The target is large ribosomal subunit protein uL18 from Korarchaeum cryptofilum.

Target sequence: MARSGRYKVKFRRRREGKTDYMKRLALLKSRKPRVVVRRTNRYIIVQFIGFKGEGDEVIAYAFSKELEKYGWPYGGKNLPAAYLTGYLAAMRAKKAGVTEAILDIGRFPSTKGSRLYAALKGVLDAGIDVPHSPEILPDEDRIRGEHIASFAEKLEEEGSLERQFSDYLRRGADPKIISEAFESVLERISAMSNG

Starting minibinder sequence: SRAARKAAARKEHEEILEEHRREALEEYERRKAAGELTEEEEEEYLEDFEYMEEQKEARIKAYANQVVAEEE

Folding the sequences together gives this model.
């Protein structure tokens, strides 16, 4: 286990500083699942992990590469993809009986990445209670990709759309309608989970 | 049957994770050979490889259970 997701627990023998001890004790006493959000260079991963003795158990999970199966052609590492992945993982977690979780994004988040918090927003919107500061969540417009669509419209008017969005266009993914695709995929995920 | 659907889901997800592993490794090797990686970026790739491998079986198991539940 390399580091960024690993914690070394230390107990203070003196009763003076209690910040780390109290955090660690609260985590153990909660017995709530952790929702772990990680990113790789291309993808987002959202896991709900139960604490069971000394071993972790993955209760529910989503990998943004799966979004392709729901018709998402815009890659797995942008804000809409992160949101959809968090939403999908949370819908699966709800089927497994999870109603609340503790956010765990590691010791040193690689960025103040809105992607990690977009995934959290997806979890929250699916109906799982996760304590958080509301100001860390990205704007809805950014989560839905509206700024991407607006930028694409501007570039098309200037005649430079293909230069900036060549990867999307090669896949047949029109960046001007990314927000429509987002809503369509979100509806599809929601409908499949509800049966 | 449920067992057959579960086995198929496991195999499907194993292939997805292996495809991701191959993609990530190819990208890492290409960028390293081109001198494009900072020390920090290289460490992140290596950490991601380790993290994905450690969680592989747990994720395959969870995925297979989820797929069966979604089809019910």

All structures and binding effects described here are computed by a model, not measured.

The first mutant carries the binder swaps R31Y, E54T and Y63V. Against the target, it is predicted to perform far worse than the starting design, which is our reference until something beats it. Of the replaced residues, only Y63 makes steady contact, resting against target E66 and hydrogen-bonding to target K69. Valine lacks both the reach and the hydroxyl, making Y63V the natural suspect, but the mutant cannot be placed reliably on the target, and the other swaps may contribute.

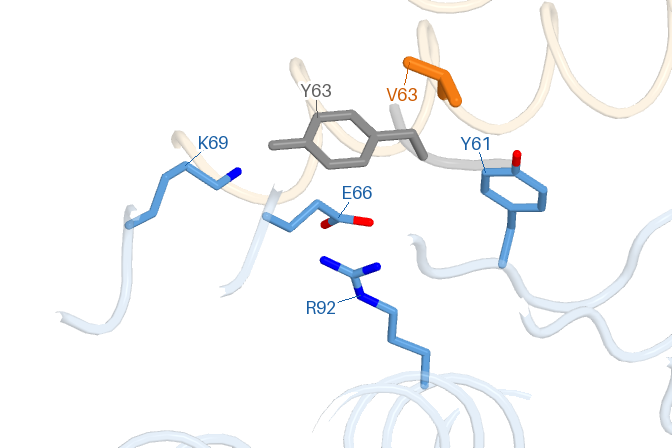
Y63V near target Y61, E66, K69 and R92, with the old side chain in gray, the new in orange and target residues in blue. Here and below, any dashes link polar atoms that lie close in one sampled model; only those that persist from model to model count as bonds in the text.

Next come A62V and E70M. Versus the reference, this mutant is predicted to bind far better. Valine keeps alanine's contact with target V58 while offering more nonpolar surface. At binder position 70, a salt bridge to target R92 gives way to methionine lying against target R92, K95, M192 and S193. Better packing may explain the gain, though neither swap can be credited alone. Both carry forward into the new reference.

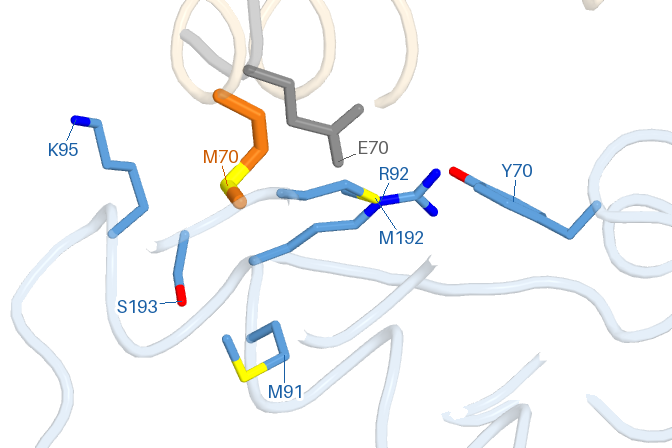
E70M among target Y70, M91, R92, K95, M192 and S193.

Modelling Y51D suggests essentially unchanged binding. The tyrosine leans on target R38 and hydrogen-bonds to target Q47; aspartate gives up that bond but forms a salt bridge with the arginine. The trade appears even, and the reference keeps Y51.

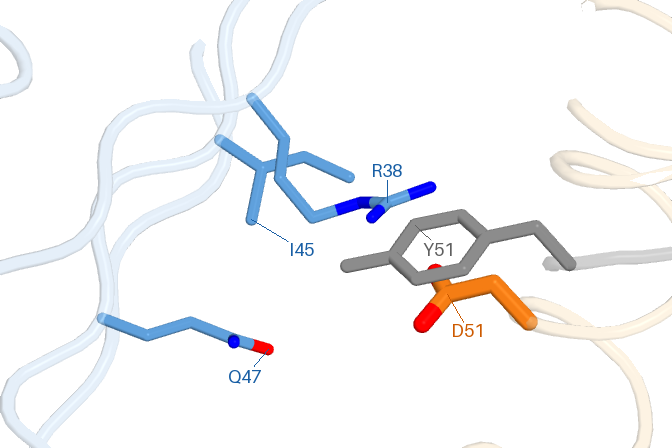
Y51D beside target R38, I45 and Q47.

The H20Y and M70D mutant seems, in the model, to bind about as strongly as the reference, and is not kept. Tyrosine touches target Y43, F63 and K65, just as histidine does. Aspartate exchanges methionine's broad packing for a salt bridge and a backbone hydrogen bond with target K95. Methionine therefore looks replaceable, although one swap could be masking the other.

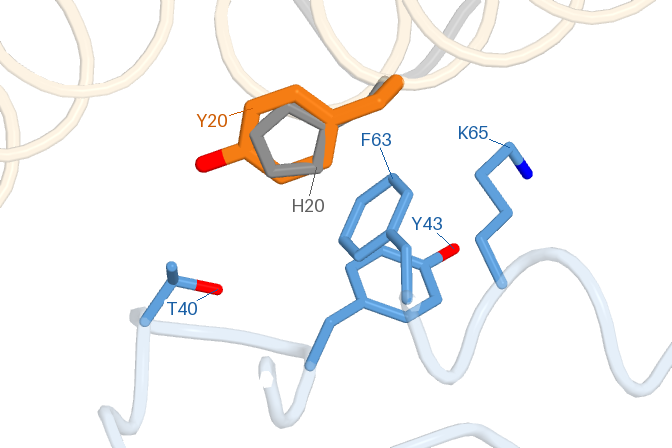
H20Y with target T40, Y43, F63 and K65.

Once E19W, E23L and V62F are introduced, the predicted interaction weakens sharply. In the reference, binder E19 and E23 both form salt bridges with target K65. This mutant removes both charges and also puts a bulky ring where valine meets target V58. Lost attraction or crowding could be responsible, but there is no trustworthy model of the complex to distinguish them.

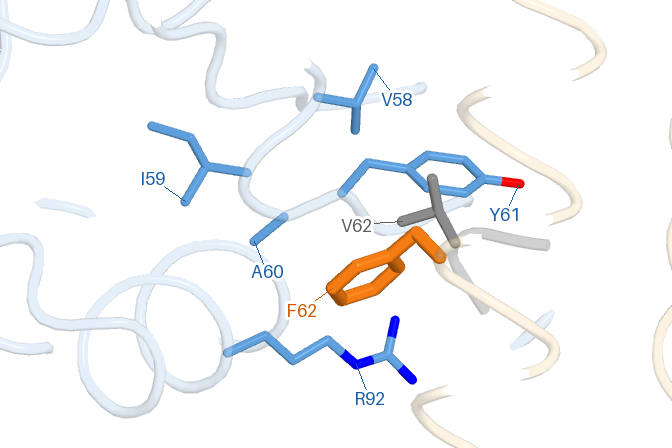
V62F near target V58, I59, A60, Y61 and R92.

With E19W and E47Q, the binder's modelled hold on the target loosens greatly. Tryptophan lies against target Y43 and K65 but cannot make glutamate's salt bridge. Binder residue 47 goes from grazing target R38 to touching target F108, and the binder shifts position. Since E47 contributes little contact in the reference, E19W is the likelier cause.

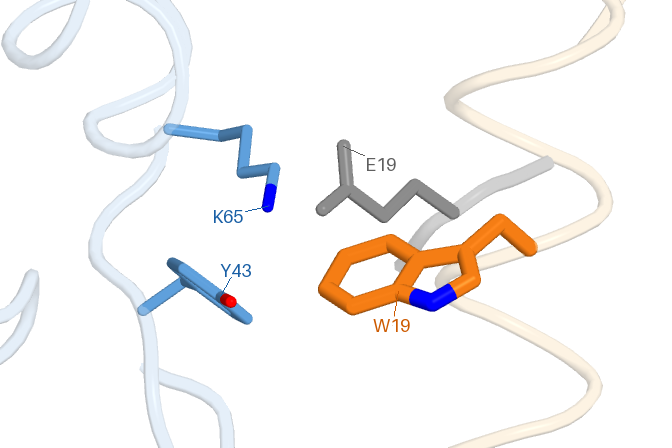
E19W beside target Y43 and K65.

Against the target, the E23M mutant is expected to do worse than the reference. Glutamate hydrogen-bonds to target Y43 and pairs with target K65, whereas methionine merely brushes these residues and target R42. A flexible nonpolar chain seems a poor substitute for a carboxylate between two positive side chains.

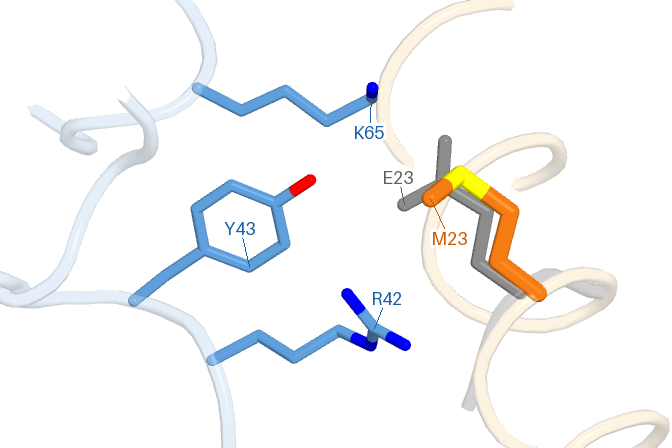
E23M among target R42, Y43 and K65.

Versus the reference, the mutant with E44H and D48A is computed to bind far worse. Binder D48 does several jobs: it forms a salt bridge with target R38, sits against target T40 and hydrogen-bonds to the backbone of target N41. Alanine keeps none of these. Binder E44 hardly reaches target R39, and its replacement touches target P109. Losing the aspartate's network is the more plausible explanation, though the swaps are not separated.

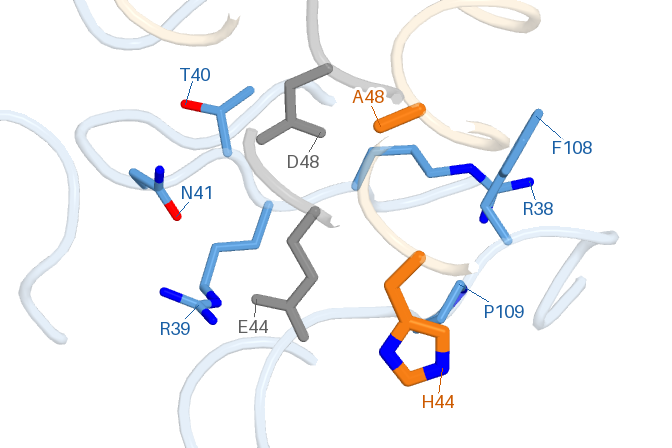
D48A and E44H with target R38, R39, T40, N41, F108 and P109.

Modelling E27Q with V62D suggests much poorer binding. Glutamine still contacts target R42, but a hydrogen bond replaces the salt bridge. Aspartate stays against target V58, whose nonpolar side chain cannot compensate a charge for the water it sheds. Nearby, binder R59 also loses its contacts with target I45 and Q47. Either swap could be costly.

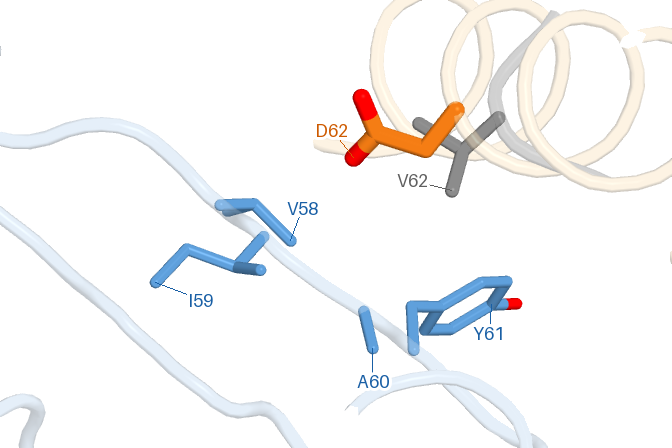
V62D facing target V58, I59, A60 and Y61.

It seems from the prediction that the D48N and R59L mutant binds about as strongly as the reference, which stays in place. Asparagine has no charge, yet it hydrogen-bonds to target R38 and the backbone of target R39. Set beside the alanine mutant, this suggests that polar bonding at binder position 48 matters more than charge itself. Leucine retains arginine's contact with target Y61, but not those with target I45 and Q47.

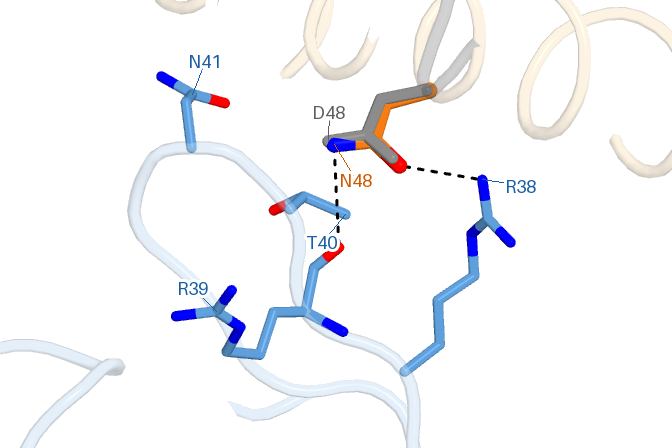
D48N near target R38, R39, T40 and N41, with the old binder superimposed on the new pose.

Once E12D and R59L are introduced, the computed interaction persists much as before, and neither swap is adopted. The shorter acid at binder position 12 still reaches target K69 for a salt bridge. Leucine again rests on target Y61 alone. A second even result with R59L suggests that the arginine's charge is dispensable.

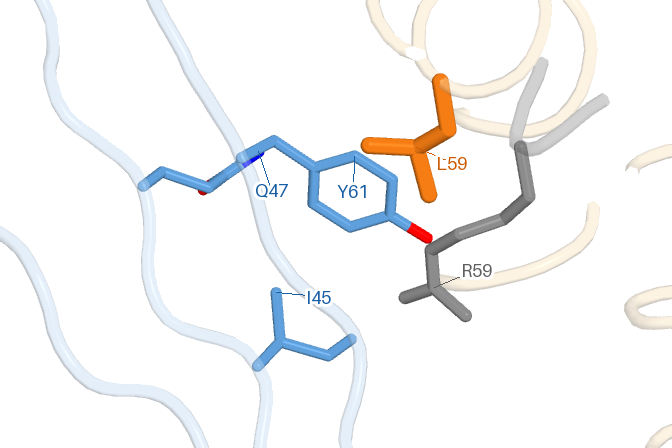
R59L beside target I45, Q47 and Y61.

With E27Q alone, the binder's predicted hold loosens. Glutamine is nearly the same size as glutamate, but it loses the salt bridge to target R42 and here settles against target N41 instead. Charge thus appears useful at this position. The drop is smaller than when V62D accompanies it, implying that the aspartate adds a penalty of its own.

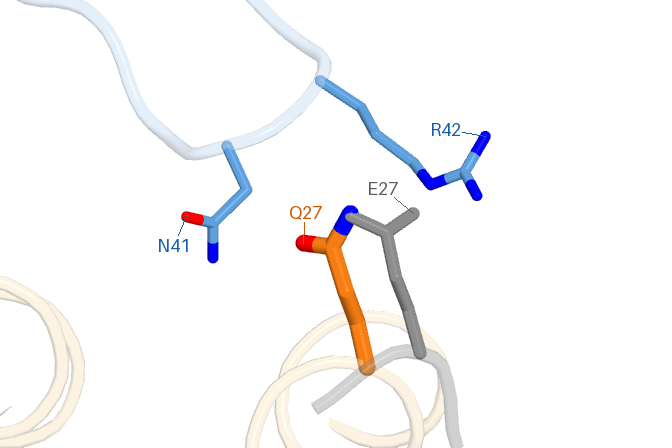
E27Q with target N41 and R42.

Against the target, the mutant combining I16F, Y45F and E72Q is predicted to perform on par with the reference. Binder F16 keeps isoleucine's contacts with target F63 and K65 and extends to target E66 and K69. Meanwhile, binder residue 45 loses touch with target N41, and residue 72 remains at the fringe near target K95. Gains and losses may cancel, or each may be small; none of the swaps carries forward.

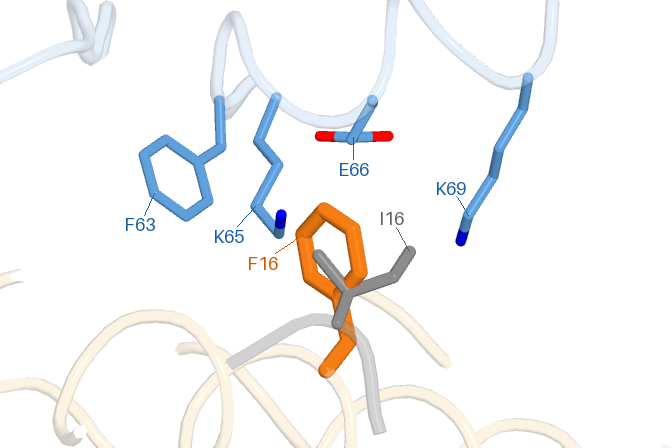
I16F among target F63, K65, E66 and K69.

Versus the reference, E19W on its own is predicted to bind far worse. Tryptophan again lies on target Y43 and K65 without a salt bridge. The binder shifts, and its I16 and H20 both lose contact with that lysine. This swap is therefore enough to produce a large drop like those of the earlier mutants containing it, though lost charge and added bulk cannot be told apart.

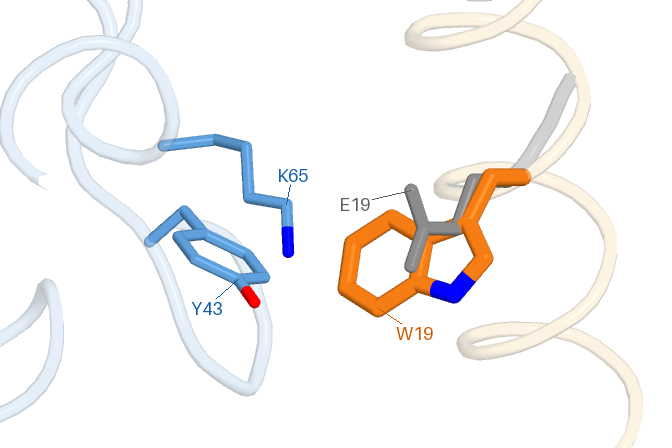
E19W near target Y43 and K65, with the old binder superimposed on the new pose.

Modelling Q55E, R59F and V62M together suggests little change in binding, so the reference stands. Binder residue 55 loses its faint contact with target Q47. Phenylalanine covers target I45 and Y61 but cannot hydrogen-bond to Q47 as arginine does. Methionine spreads along the target strand from V58 to Y61. This strand seems to accept larger nonpolar partners, although wider contact brings no net gain here.

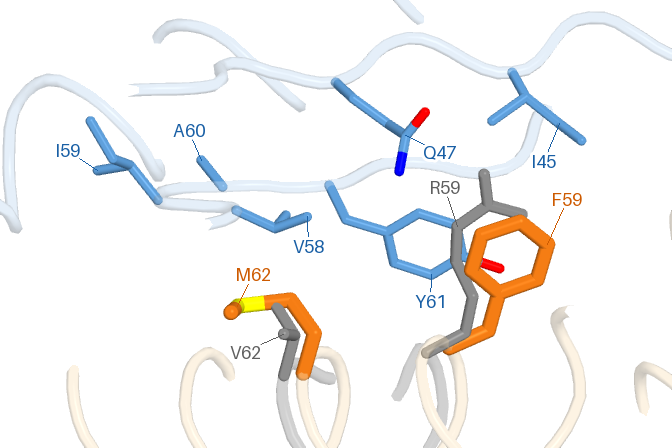
V62M and R59F with target I45, Q47, V58, I59, A60 and Y61.

The mutant carrying E27H, Y51E and M70Y appears, by computation, to bind much less strongly than the reference. Histidine gives up the salt bridge to target R42, the new glutamate pairs with target R38 and R107, and tyrosine hydrogen-bonds to the backbone of target M192 and S193 while leaving target R92 and K95. The binder shifts, and its D48 loses the salt bridge to target R38. The new bonds apparently fail to repay the disruption, but no single swap can be blamed.

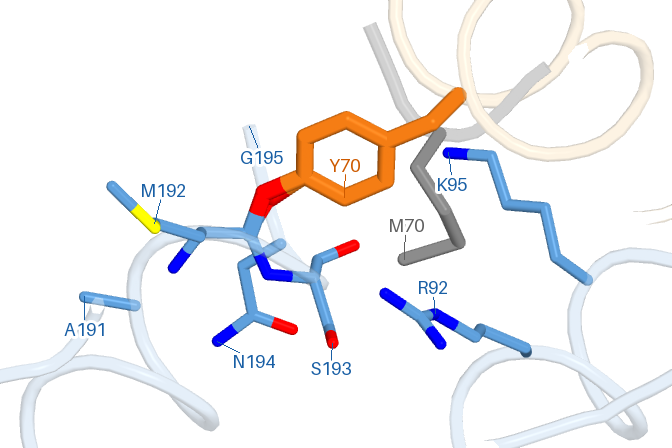
M70Y near target R92, K95, A191, M192, S193, N194 and G195.

Once I16L is introduced, the predicted interaction strengthens slightly. Leucine preserves the contacts with target F63 and K65 and adds target E66, while binder V62 picks up target A60. Leucine branches farther from the backbone than isoleucine and generally suits helices better, either of which might explain the small gain. This mutant becomes the reference.

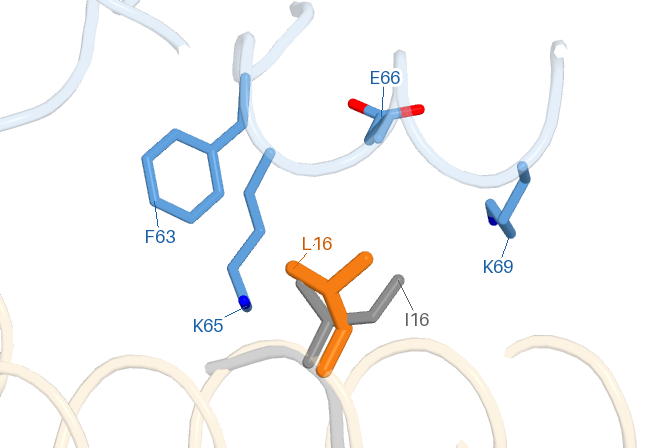
I16L beside target F63, K65, E66 and K69.

With H20D, E43R and R59Y, the binder's modelled hold tightens. Tyrosine lies across target I45, Q47 and Y61 and keeps a hydrogen bond to Q47, which leucine and phenylalanine cannot supply. Aspartate touches the same target residues as histidine, Y43, F63 and K65, and its charge may suit the lysine. Binder residue 43 makes no lasting contact before or after. R59Y and H20D are plausible contributors, but the gain belongs to all three swaps together, and all are kept.

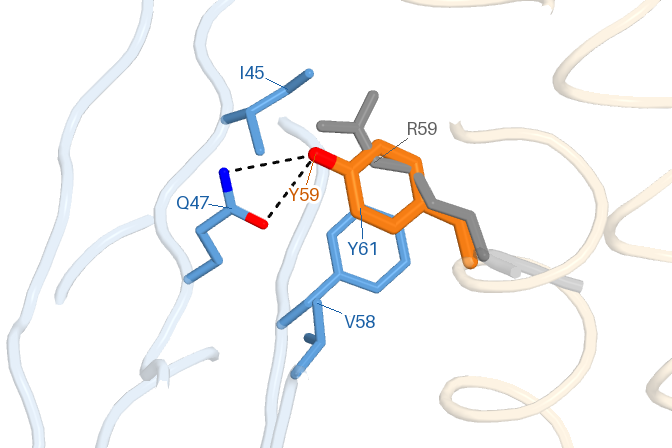
R59Y with target I45, Q47, V58 and Y61.

This mutant is the best design overall. It carries I16L, H20D, E43R, R59Y, A62V and E70M, and is predicted to bind far better than the starting design.

Final sequence: SRAARKAAARKEHEELLEEDRREALEEYERRKAAGELTEEEEREYLEDFEYMEEQKEAYIKVYANQVVAMEE

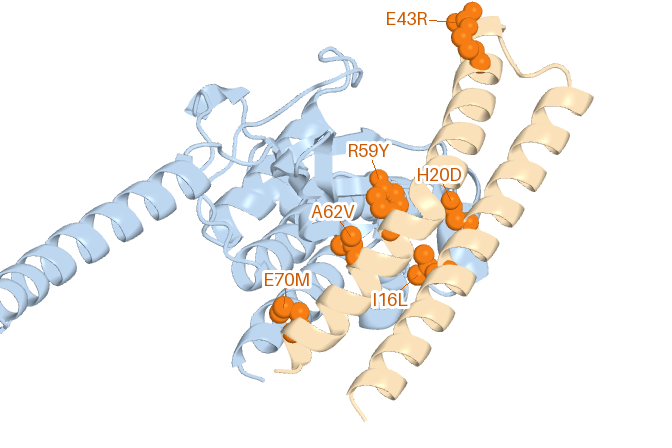
The whole final complex, with the target in pale blue, the binder in pale orange and side chains that differ from the start as orange spheres.

For this target, the predictions favor acidic side chains along the binder's first helix: E19 and E23 facing target K65, E27 facing target R42, and either acid at position 12 facing target K69. Among them, leucine at 16 is slightly preferred to isoleucine against target F63, while position 20 accepts varied chemistry.

On the second helix, they favor a hydrogen-bonding residue at 48 beside target R38, followed by packing across the target's strands: tyrosine at 59, and a nonpolar residue such as valine or methionine at 62. Binder Y63 appears worth keeping for its contacts with target E66 and K69, and methionine at 70 fits against target R92, K95 and M192, though aspartate may also serve. These second-helix preferences come from combined swaps, so they are less certain.

The predictions argue against tryptophan at binder position 19 and against removing the charge at 23 or 27. More tentatively, they disfavor alanine at 48, valine at 63, and a charge or bulky ring at 62.